Substitutions in an antibody against citrate lyase holo-[acyl-carrier protein] synthase

The target is citrate lyase holo-[acyl-carrier protein] synthase from Bacillota.

Target sequence (its residues carry no prefix): MNGFSMAKLLDDKEERYKKQTEMIVLNKLPVISFTINKPGTEKNNEIIKNIFASGLKEIESVLSVNNIEIMDRYCSSDGLSGPIIILSINFNPNKIKEWMVDIENNHPIGRLLDIDVIDEQRGHISRINLGFEARKCLICNDYAKICSRSQRHDMGDVLKKFYNICFLYIEKQQEKT

Starting antibody Fv (heavy chain H: and light chain L:, each numbered sequentially): VH: QVQLQESGPGLVAPSQSLSITCTVSGFSLTESRVNWVRQPPGKGLEWLGMISMEGRTHYNSALKSRLSISKDNSKSQVFLKMNSLHTDDTARYYCARGRGGRLDYWGQGTTLTVSS VL: DIVLTQSPASLSASVGETVTITCRASGNINRFLAWYQQKQGKSPQLLVYYAQLLADGVPSRFSGSGSGTQYSLKINSLQPEDFGSYYCQHSYRTPYTFGGGTKLEIK

Folding the sequences together gives this model.
């Protein structure tokens, strides 16, 4: 990844964090901050937008089934860091995190989703602190953080796994229509 | 292991109909699409059509009026039928497994000769 | 229908050379492009999909690239087993289509 591209990605991440803080302070509510966990330097394309829309639909469905109203939202679809949405939710942030972890663990594309819950008093709510295991590597059964730091897997293999999960999901959704 | 195998009549007269069977193993027809592709002698590949996991069919635009693809999931078989054969339909016929639009496993193909 | 134009139609090269084959689409196919190799008398084999992802077991001397309407297959350091025909195919929407093929011959 060249220096210009990396600098732009870092700027986009800082903007996301600023917006999260702004919404928490303004609304005095926890937020759900959602993006796609895309490996490599290309964080946005037509496939990513499709997967993002599907993930958002699942988040909204879980909230709706539990009668939870979204009080405010911010969406950015065109940044180099990929699509993001931030939702202000008036509900217990630990319970919200439990539901989001369930999506990440059990939905067919859940492993590709990065769904944070942030509260003013608690900060980023940790899945480990709620008794869940850390996220697993896409390729092997080790924890994702360990595999990423050791660069155990070739980027080509990680990208292939990522896209194959995307393609399988998209194909199955098309069959339903 | 994933395998596809075509079987057909070999030789057919013009104006008659073709029926080729693709028998698959190592995967379920409810989890993958199957495509049909042909190759006339010495020429390139021509996509004929496919059948989806749920049985929806799609066909080559120029051949659509003459083609029919069906399957039997329980027998692991996909069927290609083509009516009103011409000598130009002489080709090797392949079935191939589809994944996200790519054809990752191919049968060995079966040759059809259309001759009087 | 989306038309794929491959070039060159044929190409001669020696073992050890690097070659590039191109595939141009008549409309945007958003990287839904695959490359196949067909050796004489054999079935086609998938090499590359989504324009750049290598199929399992394909040597790293093969690489694909491109976006929009312009795509390429590059073969570094040709080996004797690489000679044969190459086809591109799109899957952006039905009907799928193949390029006309490129025959790669030993010089």
């Amino acid at each position: 990844m060249n220096g210009f591209s990396m600098a732009k990605l870092l700027d986009d991440k800082e903007e996301r964090y600023k917006k999260q803080t702004e919404m928490i302070v303004l609304n005095k509510l926890p937020v759900i901050s959602f993006t796609i966990n895309k490996p490599g330097t290309e964080k946005n394309n037509e496939i990513i937008k499709n997967i993002f829309a599907s993930g958002l639909k699942e988040i909204e469905s879980v909230l709706s089934v539990n009668n939870i109203e979204i009080m405010d939202r911010y969406c950015s679809s065109d940044g180099l860091s990929g699509p993001i949405i931030i939702l202000s939710i008036n509900f217990n942030p630990n319970k919200i995190k439990e539901w989001m972890v369930d999506i990440e663990n059990n939905h067919p594309i859940g492993r590709l989703l990065d769904i944070d819950v942030i509260d003013e008093q608690r900060g980023h709510i940790s899945r480990i602190n709620l008794g869940f295991e850390a996220r697993k590597c896409l390729i092997c059964n080790d924890y994702a953080k360990i595999c990423s730091r050791s660069q155990r897997h070739d980027m080509g293999d990680v990208l292939k796994k990522f896209y194959n999960i995307c393609f399988l999901y998209i194909e199955k959704q098309q069959e339903k229509t | 292991q994933v395998q596809l195998q075509e079987s057909g009549p070999g030789l057919v007269a013009p104006s008659q109909s073709l029926s080729i069977t693709c028998t698959v193993s190592g995967f379920s027809l409810t989890e993958s699409r199957v495509n049909w592709v042909r190759q006339p002698p010495g020429k390139g590949l021509e996509w004929l059509g496919m059948i989806s996991m749920e049985g929806r069919t799609h066909y080559n635009s120029a051949l659509k009026s003459r083609l029919s693809i069906s399957k039997d999931n329980s027998k692991s078989q996909v069927f290609l039928k083509m009516n009103s054969l011409h000598t130009d339909d002489t080709a090797r016929y392949y079935c191939a497994r589809g994944r996200g639009g790519r054809l990752d496993y191919w049968g060995q193909g079966t040759t059809l000769t259309v001759s009087s | 229908d989306i038309v794929l134009t491959q070039s060159p139609a044929s190409l001669s090269a020696s073992v050890g050379e690097t070659v590039t084959i191109t595939c141009r689409a008549s409309g945007n196919i958003n990287r839904f492009l695959a490359w196949y190799q067909q050796k004489q008398g054999k079935s086609p084999q998938l090499l590359v999909y989504y324009a750049q992802l290598l199929a399992d077991g394909v040597p790293s001397r093969f690489s694909g690239s491109g976006s929009g309407t312009q795509y390429s297959l590059k073969i570094n350091s040709l080996q004797p087993e690489d000679f044969g025909s190459y086809y591109c195919q799109h899957s952006y929407r039905t009907p799928y289509t193949f390029g006309g093929g490129t025959k790669l011959e030993i010089k």

All structures and binding outcomes here are computational predictions, and none has been measured.

Q: The starting design is our first reference. What does H:R102→H do to it? This CDR-H3 arginine makes a hydrogen bond to the target's N164.

A: It brings a predicted loss, so the arginine stays. The histidine design cannot be placed on the target with confidence, which leaves no dependable contacts to explain the result.

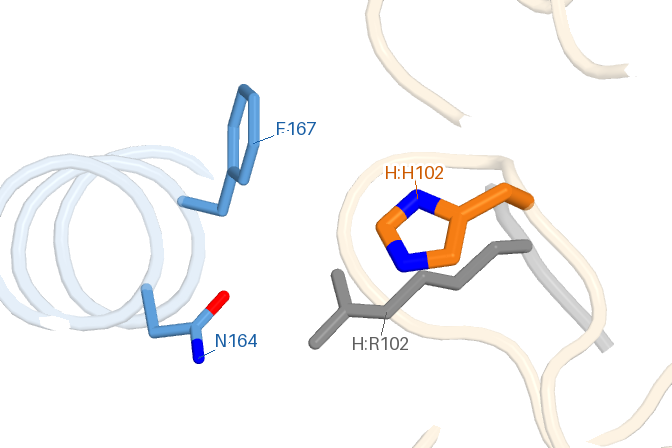
H:R102→H near N164 and F167, with the old side chain in gray, the new one in orange and the target's residues in blue. These views use one predicted model apiece and draw its polar contacts as dashes; the text follows the consensus of the predictions, so the two can differ.

Q: What about H:R33→F? In CDR-H1, this arginine lies against E171, forms salt bridges with E171 and E175, and hydrogen-bonds to Q174.

A: The design is far inferior by the score and is set aside. No reliable binding arrangement emerges. A phenyl ring has neither charge nor hydrogen-bond donors, so it probably leaves this acidic patch without a partner.

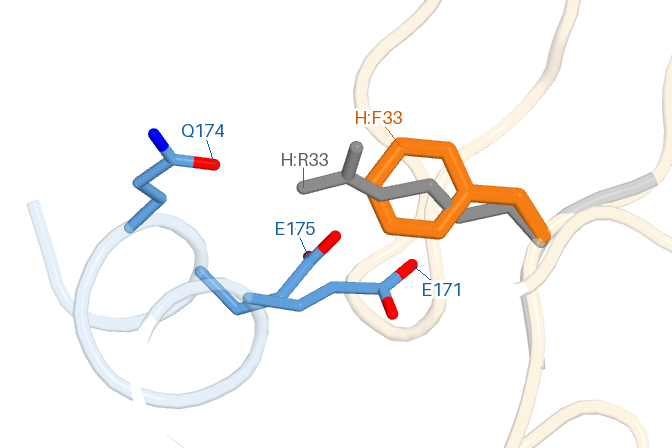
H:R33→F overlaid on the reference pose, with target residues E171, Q174 and E175.

Q: How does H:R33→I fare, with an aliphatic side chain replacing the arginine that reaches E171, Q174 and E175?

A: This is a predicted loss, and the reference stands. The placement is again uncertain. Isoleucine and phenylalanine differ in shape but are both nonpolar, which suggests that arginine's charge and hydrogen bonding are what is missed.

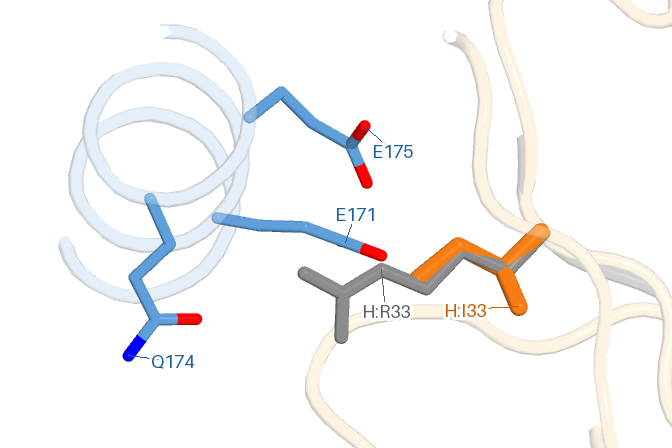
H:R33→I superimposed on the reference pose beside the target's E171, Q174 and E175.

Q: In CDR-H2, H:S52 hydrogen-bonds to E175. What happens with H:S52→H?

A: The predicted loss is large, and serine is kept. The complex is too uncertain to read contacts from. Plausibly, an imidazole ring cannot fit where a small hydroxyl meets the glutamate.

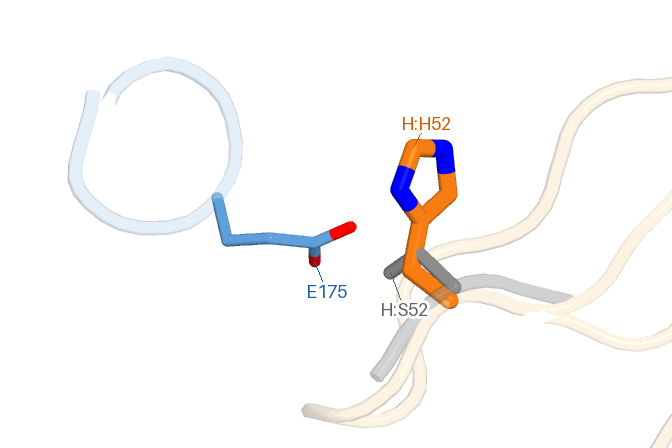
H:S52→H beside the target's E175.

Q: Next door, H:M53 rests against E171 and E175, and its backbone hydrogen-bonds to E175. What comes of H:M53→L?

A: Leucine is inferior by the score, so methionine remains. With no trustworthy pose, the reason is a guess: a flexible, unbranched side chain may follow the two glutamates more closely than a branched one can.

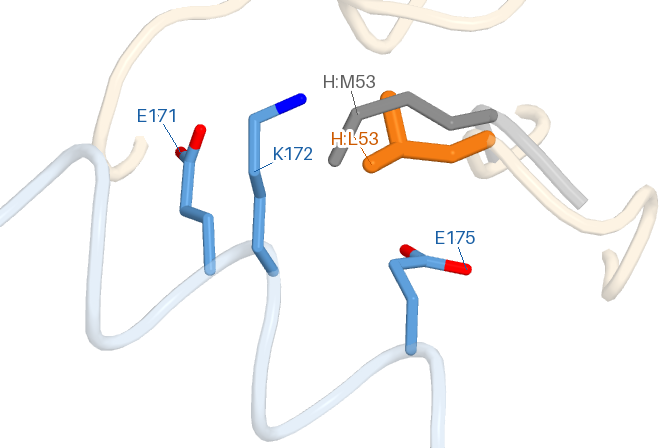
H:M53→L with target residues E171, K172 and E175.

Q: On the light chain, L:L53 in CDR-L2 sits against L159, K160 and Y163. What is the effect of L:L53→F?

A: It gives a predicted gain, and this design becomes the reference. Phenylalanine touches the same residues. Its broad ring probably covers more of the nonpolar surface formed by the target's leucine, its tyrosine and the carbon chain of its lysine.

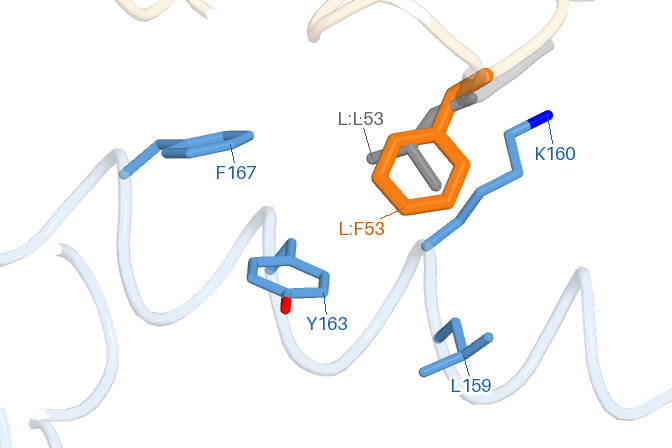
L:L53→F with the target's L159, K160, Y163 and F167.

Q: What does H:R102→V do to this reference, in which the arginine hydrogen-bonds to N164?

A: The score is essentially unchanged, and the substitution is not adopted. Valine makes no consistent contact with the target, so the hydrogen bond looks dispensable, at least in this background. Its removal alone is therefore unlikely to explain the earlier histidine result.

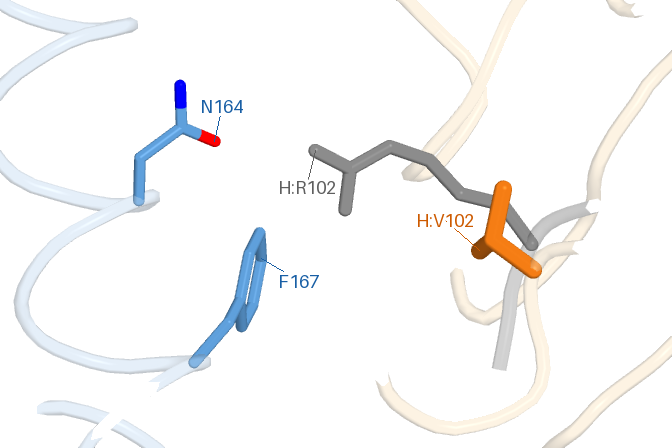
H:R102→V near target residues N164 and F167.

Q: H:S52→Q replaces the hydroxyl that bonds to E175 with a longer amide side chain. How does it compare?

A: It is far inferior by the score and is dropped. The prediction settles on no convincing pose. Glutamine can donate hydrogen bonds, so the likely difficulty is its size or reach.

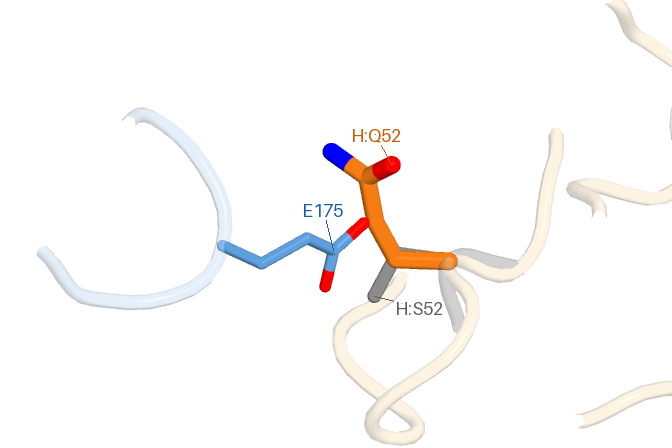
H:S52→Q laid over the reference pose, with the target's E175.

Q: In CDR-L1, L:R31 forms a salt bridge with E42, in a target loop. What follows from L:R31→K?

A: The two designs come out about level, and the reference keeps arginine. Lysine retains the charge but holds no lasting contact with the target, suggesting that this salt bridge contributes little.

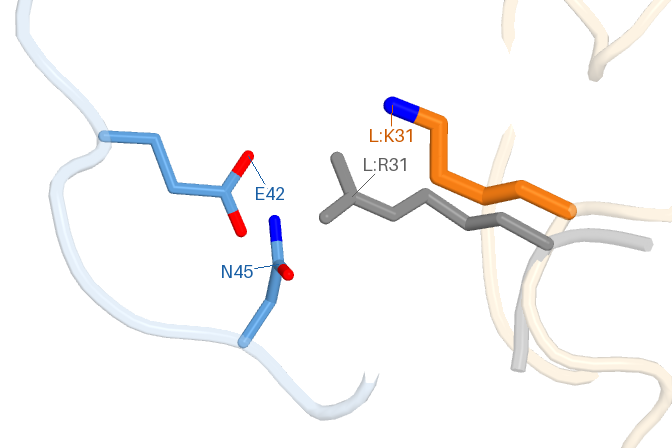
L:R31→K with target residues E42 and N45.

Q: H:G100 in CDR-H3 hydrogen-bonds to E171 through its backbone. What happens when H:G100→L gives it a side chain?

A: The design is superior by the score and becomes the reference, with L:F53 carried along. Leucine preserves the backbone bond and now leans on F167 and E171. The benefit probably comes from covering helix surface that glycine could not reach.

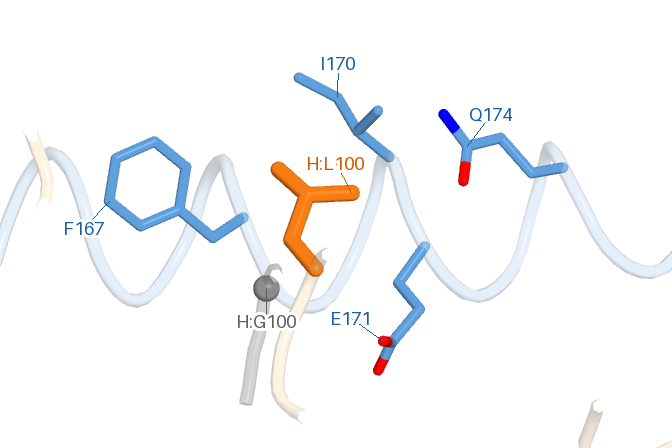
H:G100→L with the target's F167, I170, E171 and Q174.

Q: What about H:S52→N, which puts a shorter amide in place of the serine bonded to E175?

A: A predicted loss follows, and serine stays. Asparagine touches E175 but does not reproduce the hydrogen bond. Together with histidine and glutamine, this points to a site suited to a small, precisely placed donor.

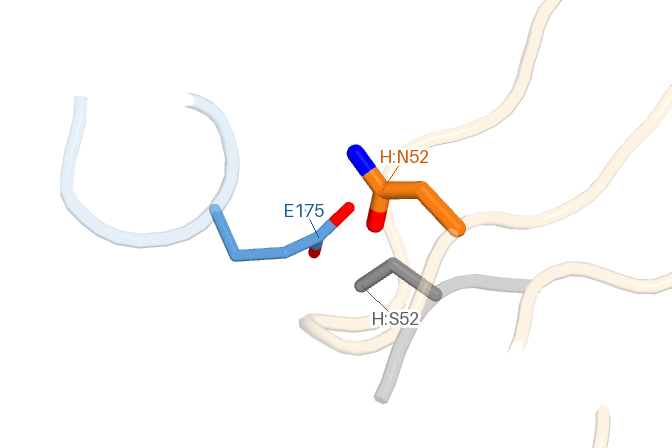
H:S52→N next to target residue E175.

Q: H:G101, also in CDR-H3, has no regular contact with the target. What does H:G101→F do?

A: It produces a large predicted gain and joins L:F53 and H:L100 in the new reference. The ring settles against F167, I170, E171 and Q174. Other contacts shift too: H:L100 trades its packing on E171 for N164 and L168, and L:N30 now rests against E46. The salt bridges from H:R33 to E171 and from L:D56 to K160 disappear. Burying more of the helix, particularly the nonpolar F167 and I170, seems to outweigh those losses.

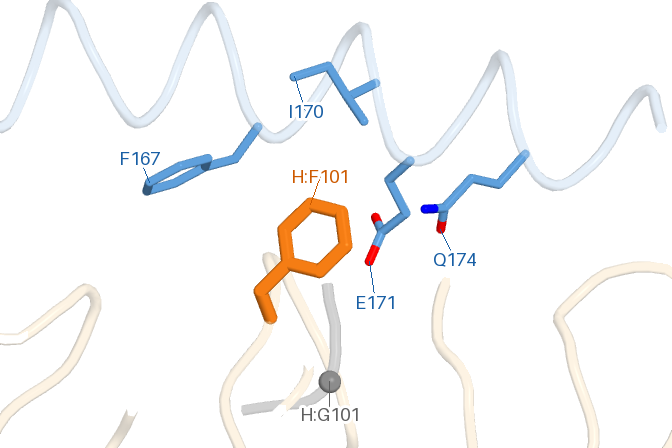
H:G101→F with target residues F167, I170, E171 and Q174.

Q: H:E54 in CDR-H2 lies against E175 and bonds to it through the backbone. What results from reversing its charge with H:E54→K?

A: There is no appreciable change in the score, so glutamate is retained. Lysine makes the same contacts, although H:R56 loses its hydrogen bond to the backbone of E175. Charge seems to matter little here, perhaps because either residue can supply the backbone bond.

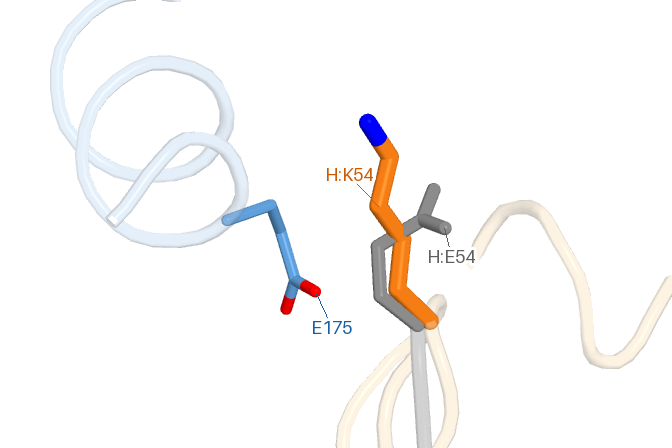
H:E54→K beside the target's E175.

Q: L:Y50 in CDR-L2 presses against I47, Y163 and F167. What happens when L:Y50→G removes its side chain?

A: The design roughly ties with the reference, which keeps its tyrosine. Glycine only grazes F167. The contacts do not explain why giving up so much packing makes so little difference.

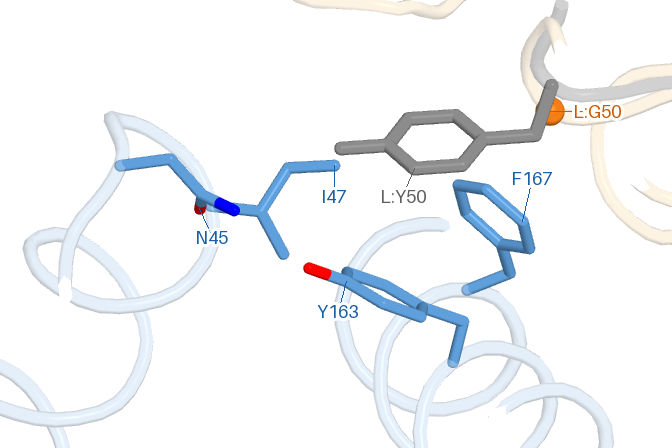
L:Y50→G with target residues N45, I47, Y163 and F167.

The best design overall is L:L53→F + H:G100→L + H:G101→F. It is far superior to the start by the score, and its interface is predicted with confidence.

Final sequence: VH: QVQLQESGPGLVAPSQSLSITCTVSGFSLTESRVNWVRQPPGKGLEWLGMISMEGRTHYNSALKSRLSISKDNSKSQVFLKMNSLHTDDTARYYCARGRLFRLDYWGQGTTLTVSS VL: DIVLTQSPASLSASVGETVTITCRASGNINRFLAWYQQKQGKSPQLLVYYAQFLADGVPSRFSGSGSGTQYSLKINSLQPEDFGSYYCQHSYRTPYTFGGGTKLEIK

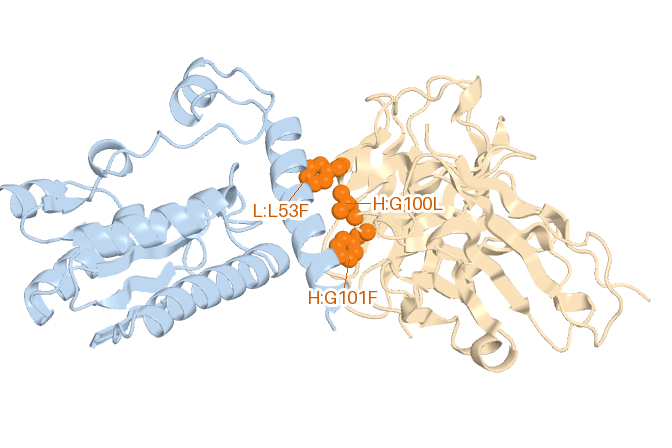
The whole final complex, with the target in pale blue, the binder in pale orange and the side chains that differ from the start as orange spheres.

For this target, the predictions favor large hydrophobic side chains laid along the helical stretch from L159 to Q174. Phenylalanine at L:53 covers L159, K160 and Y163. Leucine at H:100 meets N164, F167 and L168 while keeping its backbone bond to E171. Phenylalanine at H:101, the largest predicted gain and tested only with that leucine present, covers F167, I170, E171 and Q174.

Around E175, the predictions favor the original chemistry: a positively charged arginine at H:33, a small hydrogen-bonding serine at H:52 and a flexible methionine at H:53. The substitutions to avoid are nonpolar residues at H:33, larger polar ones at H:52, leucine at H:53 and, in CDR-H3, histidine at H:102. Valine at H:102, lysine at L:31 or H:54, and glycine at L:50 are each tolerated without a predicted gain, so a visible contact need not be an essential one. The favored binder keeps its polar hold on Q174 and E175 and fills the open surface around F167.